# Mutating a minibinder against a CRAL-TRIO domain protein

Our target was a CRAL-TRIO domain-containing protein from Ditrysia: MEEIECHPLLQITPETVKKVRQLCDIDDVKRINESLDIVEEWIKKQDHLAEGGSYLCRSLLERVYLLSKGSVEETKRRVERLLTSRGMMPELVMNRTVEEFEAQWEVVNYVPLPKLHPVDQSRVMVTQFLTEKLDPFSILTYFRYCFLIGEYRINYDYTTSERFVIDLTNIHLGLLSKLNPIVIKKAEVLCTEGIGTKIKGIHILNAPPFIDKLVFLLKQALREKVANRVHVHNSYEDLHKHIPRDMLPKDYGGDEQSVSKLCDQWKEQLRTEEAKKKIKSLEKMVSDESKRQTSKFNEEYMGMPGSFRKLTVD

We began with this 67-residue minibinder: MSKNFEKAFREILENTDDPEFARLARAVYRVFKADDDDDDDDDDDAELFKFLFRLFQAFAELEESNR

In silico complex, binder last:
């Protein structure tokens, strides 16, 4: 896989690509390439996807194919959903500048860890609230940043799964005034209609009692299999049973640089002209709805109008 | 899913004497009652994404009830 660019903050090797393919039980490179050629040709023939799809790099398309369990037809559906959902929610994915995040960086960290999980090759994402004074915090700006980081990683990262580490040390009920249910629902739809990334675990740290109670109640609505991937850790030793210490930041008893230092490195990268250009280019990875054909085939791949009605409800 | 959740929710509310926990339980209930999606059809990963966002949504419902 020559399409993966080197990034100083993401430790990816040729062995990583091989491991991820093997974890997905799809490692016949000839079949992979033949299938990707079919999907790329299909994209070029869809008038509403042809331009936006040209910004979808081949390594991302391969990961979507792996997540589609080697189904060309499911890969086409996921590409359609990804480009369409991005185009329908510009407030989350368009016109983002590094400058808009400056104030929020004072109150919350969000950063991918450099190493992949050795068992499942998942990328670990860390959220860390830095202060109880959340005045600059906006849930919309937070999600815009999370999606920006995920999109910027597209050409540099090779994984089909993620883990979330959420440090709630400074969280209190005052956060409630910063939330917008409409924005939260839109972000949910964008995540669920997209690439289909697997979630290997949600790891909540330093939760105040009301969060612990809230997580307990929310887990009552989950199937046991799914609920077992949600963890509220009462010690870093407990966290280390799930995520090796050598990849965790010093903040959590690990060997990796502190969350703050990792964030500083990411901010430096994002301020470069090269990163700004990539971000602007990736904003073009959307459907052009003015060119959509109303065929039965397109209906099956676009998702139903009901899904878009849910997206546009205030 | 909704029948099992409704039963578990009712049992939690009937057996708690902690007003803050009861308030949290009602906020969670409102999030689930307002959600039109049929979660039984979701794959595991979609359900986990929804868990993350429902955590945030429950916060919003709790603020409204505090008025």

Let us start with the site. The binder's third helix laid Leu48, Phe49, Phe51 and Leu52 against a hydrophobic surface that included target Ile199, Ile202 and Val230. Its second helix covered the target helix bearing Phe210, Leu217 and Leu218. Binder Asp44, Asp45 and Glu47 formed salt bridges with a basic patch made of target Lys198, Arg223, Lys225 and Arg229.

No experiment stands behind these structures or binding outcomes; all are computed predictions.

## 1. F53H

F53H made predicted binding essentially no different. Binder Phe53 had rested against target Phe143, Ile184, Ala187, Glu188 and Cys191. The pose shifted, and the smaller, more polar histidine met target Pro181 and Lys185 instead, which perhaps compensated. The starting design remained the running best.

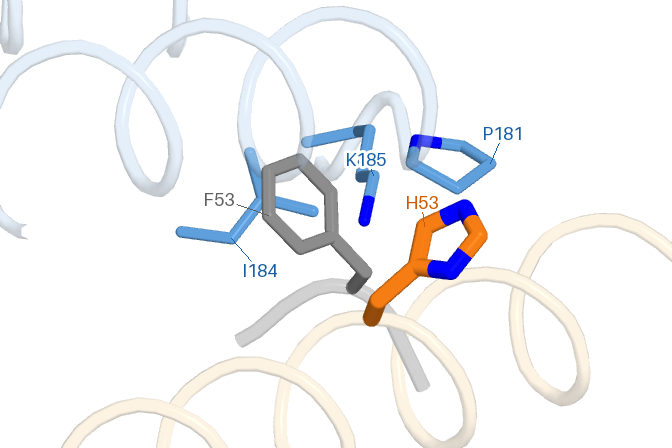
F53H near target Pro181, Ile184 and Lys185 (blue), with the old binder laid onto the new pose, the old side chain gray and the new one orange. In every panel, a dashed line is a polar contact in that particular model; the description keeps to bonds found in a majority of the models.

## 2. L48I/L55W

L48I/L55W appeared to have no real effect on modelled binding. Binder Ile48 kept the leucine's partners, target Ile199, Ile202, Val226 and Arg229. Binder Trp55 retained target Leu214 and Leu218 and also reached Ile211 and Val215. Both positions stayed hydrophobic, but the pair brought no net benefit and was dropped.

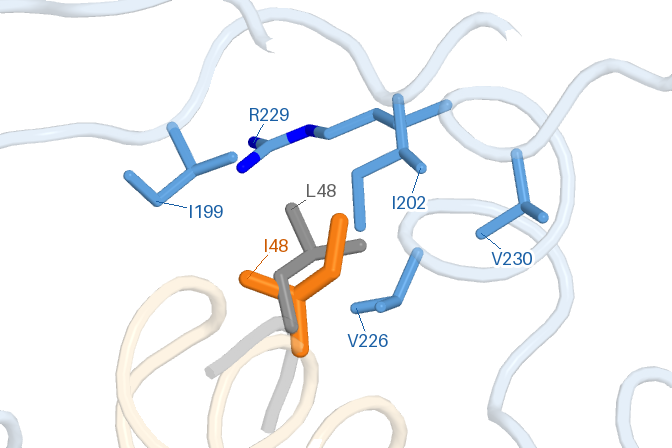
L48I among target Ile199, Ile202, Val226, Arg229 and Val230.

## 3. F56M

Against the running best, the predicted outcome for F56M was a wash. Binder Phe56 had only grazed target Leu179 and Ile184, whereas the flexible methionine settled against target Phe143 and Ile184. Losses elsewhere, including binder Asp18's salt bridge to target Lys213, may have offset that. Phenylalanine stayed.

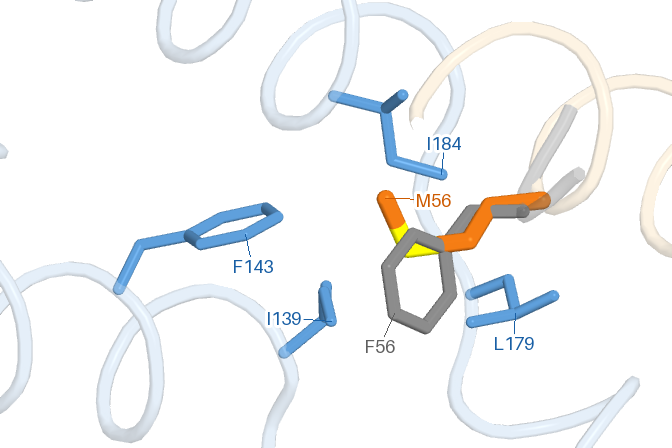
F56M with target Ile139, Phe143, Leu179 and Ile184.

## 4. F32Y/D43W

The computed change in binding for F32Y/D43W was a decrease. Binder Phe32 had leaned on target Leu218 and Ala221, while Asp43, in the binder's loop, brushed target Arg223. The mutant could not be placed reliably and was discarded. A hydroxyl on a nonpolar patch or a bulky ring in the acidic loop could each have been responsible.

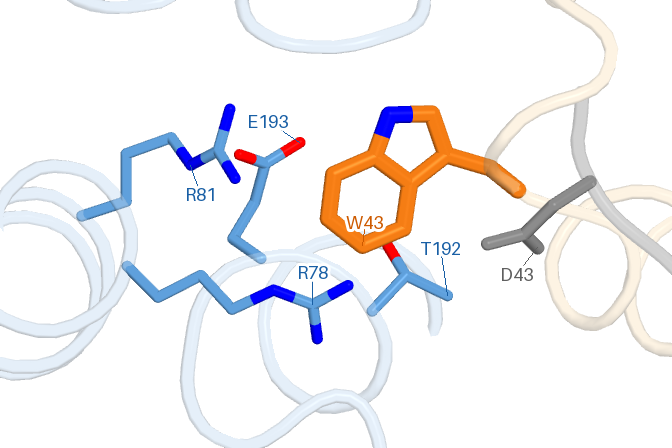
D43W with target Arg78, Arg81, Thr192 and Glu193.

## 5. R23F/L52F

R23F/L52F made predicted binding weaker. Binder Arg23, on the second helix, had no lasting target contact, while binder Leu52 sat against target Phe164 and Ile202. No trustworthy pose emerged for the mutant. A rigid ring may have crowded the leucine's space, though we cannot exclude a cost from R23F. Neither was kept.

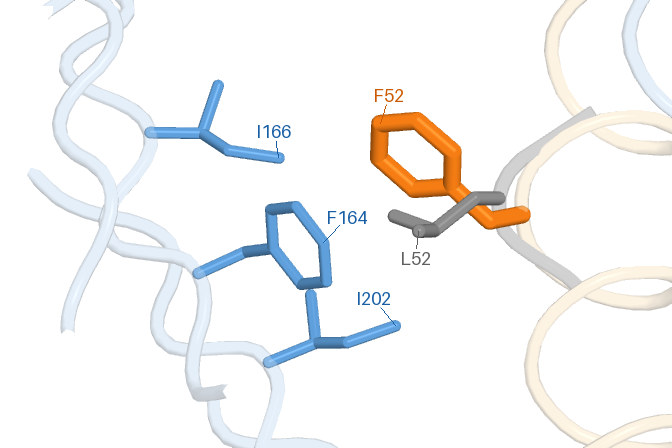
L52F beside target Phe164, Ile166 and Ile202.

## 6. A25V

A25V appeared to leave computed binding much as it was. Ala25, on the binder's second helix, had nestled against target Leu217; the larger valine only skimmed it. Binder Phe21 lost that same leucine while binder Phe5 picked it up, suggesting that the packing was merely redistributed. Alanine stayed.

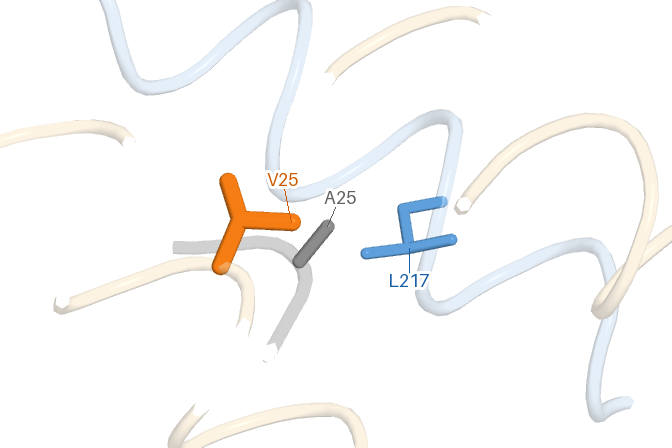
A25V next to target Leu217.

## 7. D42S

For D42S, the predicted comparison with the running best came out about even. Asp42, in the binder's loop, had barely reached target Arg223, and serine found no steady partner. So marginal a contact probably offered little to lose. We were still working from the starting design.

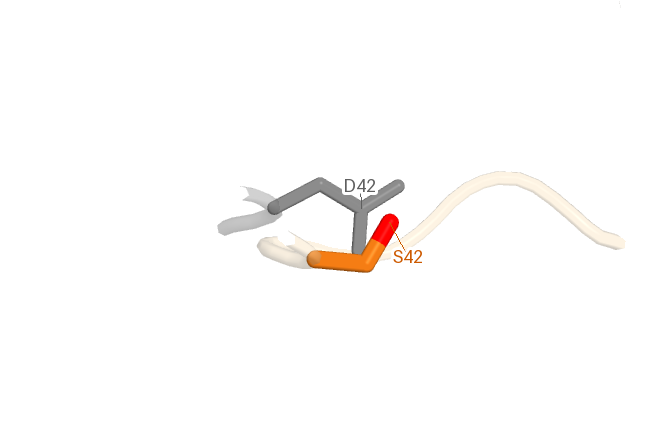
D42S, with no target residue close enough to be drawn.

## 8. N4K/D45T

The predicted change in binding for N4K/D45T was an increase. Position 4, on the binder's first helix, had no stable target contact before or after. Binder Asp45 had formed salt bridges with target Lys198 and Arg229 and a hydrogen bond to the backbone of target Ile199. Threonine exchanged these for packing against target Thr192 and Ile199.

Why might that help? A neutral side chain costs less to strip of water than a carboxylate, and threonine offers a methyl group for packing. Still, neither mutation was tested alone, so the credit belongs to the pair. This mutant became the running best.

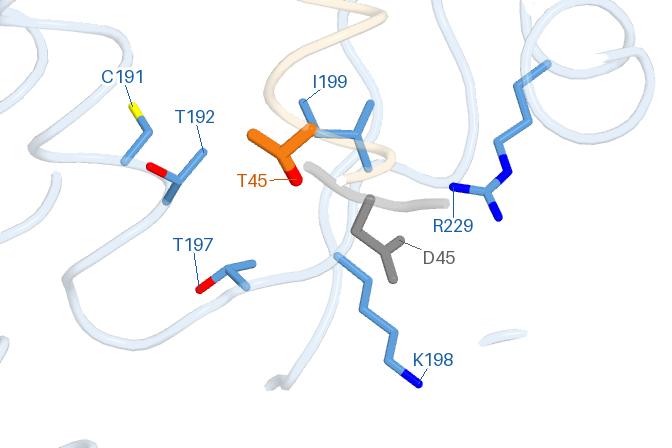
D45T amid target Thr192, Lys198, Ile199 and Arg229.

## 9. A58T/L62K

A58T/L62K made little difference to expected binding. On the binder's third helix, Thr58 met target Leu214 as alanine had, and Lys62 met target Phe210 as leucine had. Lysine's long hydrocarbon stem plausibly stood in for the leucine. Neither mutation was carried forward.

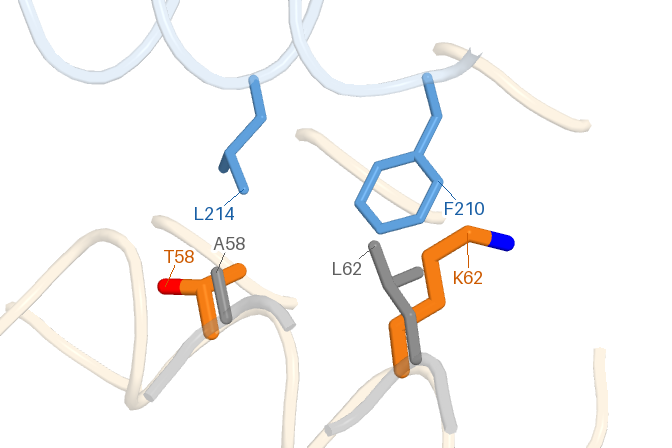
A58T/L62K with target Phe210 and Leu214.

## 10. F9K

F9K appeared to impair predicted binding severely. Phe9, on the binder's first helix, had lain against target Leu217, and with lysine there the complex had no dependable pose. A charge in these nonpolar surroundings may have disturbed the interface, the binder's own fold, or both. The running best stood.

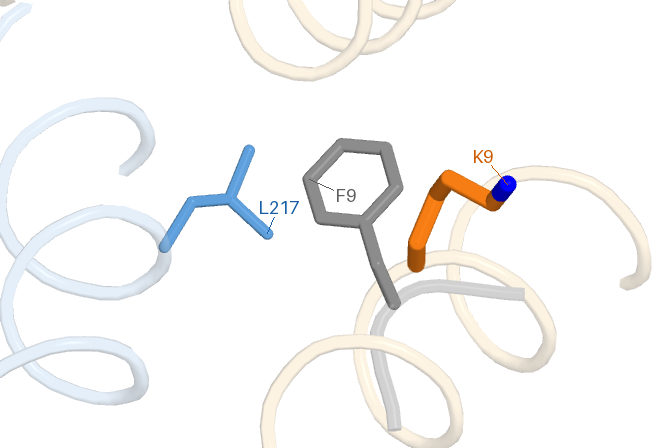
F9K with target Leu217.

## 11. D41A/A58V

With the running best as our reference, the computed outcome for D41A/A58V was a gain. Asp41, in the binder's loop, had sat near the similarly charged target Glu188; alanine removed that pairing and made no steady contact. Binder Val58 offered target Leu214 a larger nonpolar side chain, much like the earlier threonine without its hydroxyl. Less repulsion, snugger packing or both could explain the result. Both mutations joined the running best.

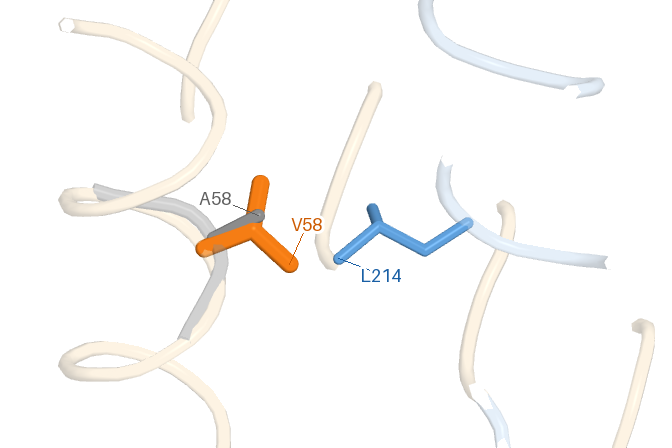
A58V beside target Leu214.

## 12. L52H/A60E

The modelled change in binding for L52H/A60E was a large decrease. Binder Leu52 had by now been packing against target Ile166 and Ile202, which histidine scarcely touched. Farther along that helix, binder position 60 traded target Leu176 for Pro181. Both mutations brought polar groups to nonpolar surfaces, so either might have done the damage, and both were dropped.

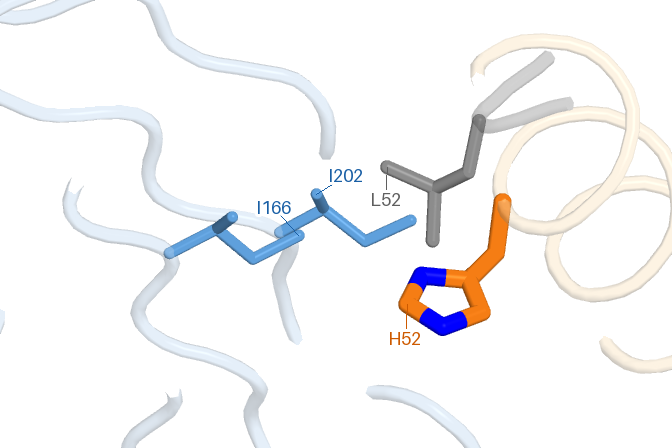
L52H with target Ile166 and Ile202.

## 13. E47Q

E47Q made predicted binding stronger. Binder Glu47 had packed against target Arg223 and Val226, forming both a salt bridge to the arginine and a hydrogen bond to its backbone. Glutamine gave up the bridge, kept the hydrogen bond, and lay against target Leu222 and Arg223. A neutral amide may have been easier to accommodate beside these hydrophobic residues. The mutant became the running best.

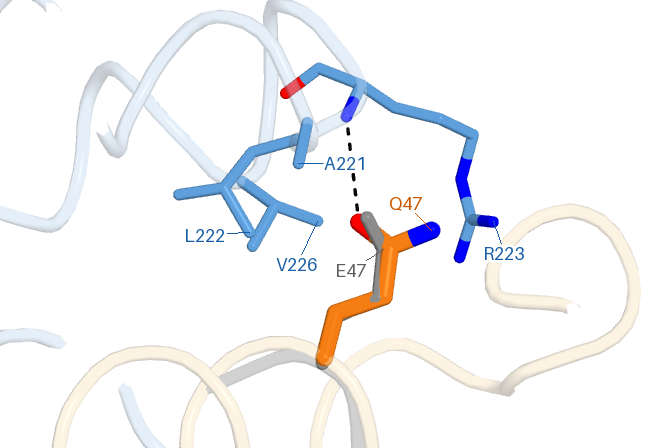
E47Q among target Ala221, Leu222, Arg223 and Val226.

## 14. F9L

F9L appeared to improve modelled binding, and it was kept. Binder Leu9 only grazed target Leu217, where phenylalanine had made fuller contact, so the local contacts did not explain the gain. Elsewhere, binder Glu20 acquired a salt bridge to target Lys213, and binder Gln47 reached target Val226. Perhaps leucine preserved the hydrophobic character that lysine had lacked while letting the helices settle differently.

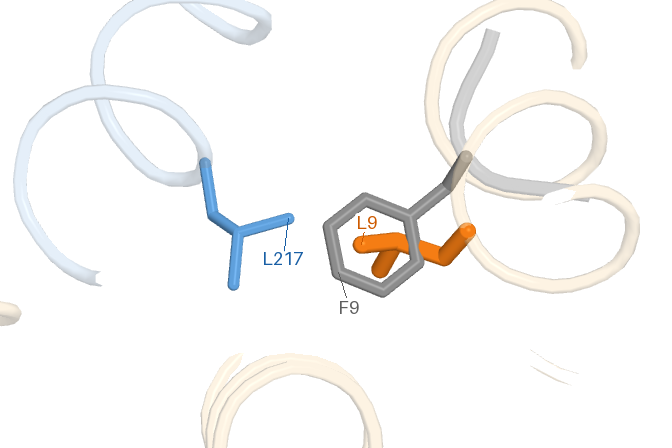
F9L near target Leu217.

## What this target wants from a binder

The overall best carried N4K/F9L/D41A/D45T/E47Q/A58V. Its interface was modelled confidently, and it was predicted to bind far better than the starting design.

Here is its sequence: MSKKFEKALREILENTDDPEFARLARAVYRVFKADDDDDDADDDTAQLFKFLFRLFQVFAELEESNR

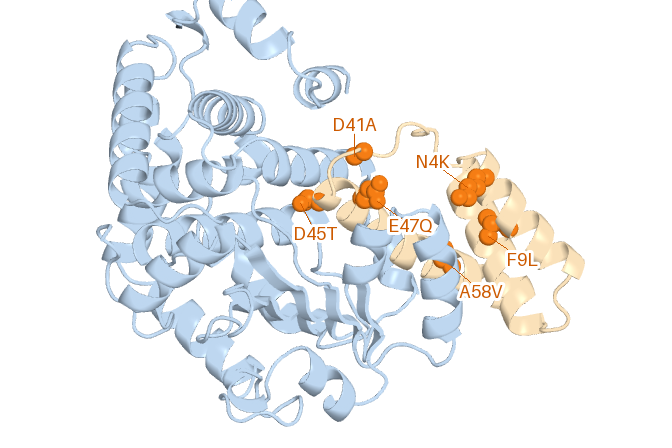
The whole final complex, with the target pale blue, the binder pale orange and the side chains that differ from the start as orange spheres.

So what should we take away? First, the predictions favored a broad hydrophobic face on the binder's third helix. Binder Leu48 and Leu52 covered target Ile166, Ile199 and Ile202; binder Phe49 and Phe53 covered the region around target Ile184; and binder Phe51, Leu55, Val58 and Phe59 lined the target helix bearing Leu214 and Leu218. Binder Phe21, Leu24, Val28 and Phe32 also gripped that target helix. At binder position 9, leucine was preferred to phenylalanine, with lysine far behind.

Second, they favored selective use of charge. Binder Asp44 kept its salt bridges to target Arg223, Lys225 and Arg229, and binder Asp18 and Glu20 paired with target Lys213. Yet a neutral hydrogen-bonding glutamine did better at binder position 47, and neutral Ala41 and Thr45 each belonged to an improving pair.

Finally, the predictions argued against lysine at binder position 9. Less directly, because the mutations came in pairs, they discouraged placing an acid at binder position 41 near target Glu188, replacing binder Leu52 with a ring, and adding polarity at binder positions 32 and 60.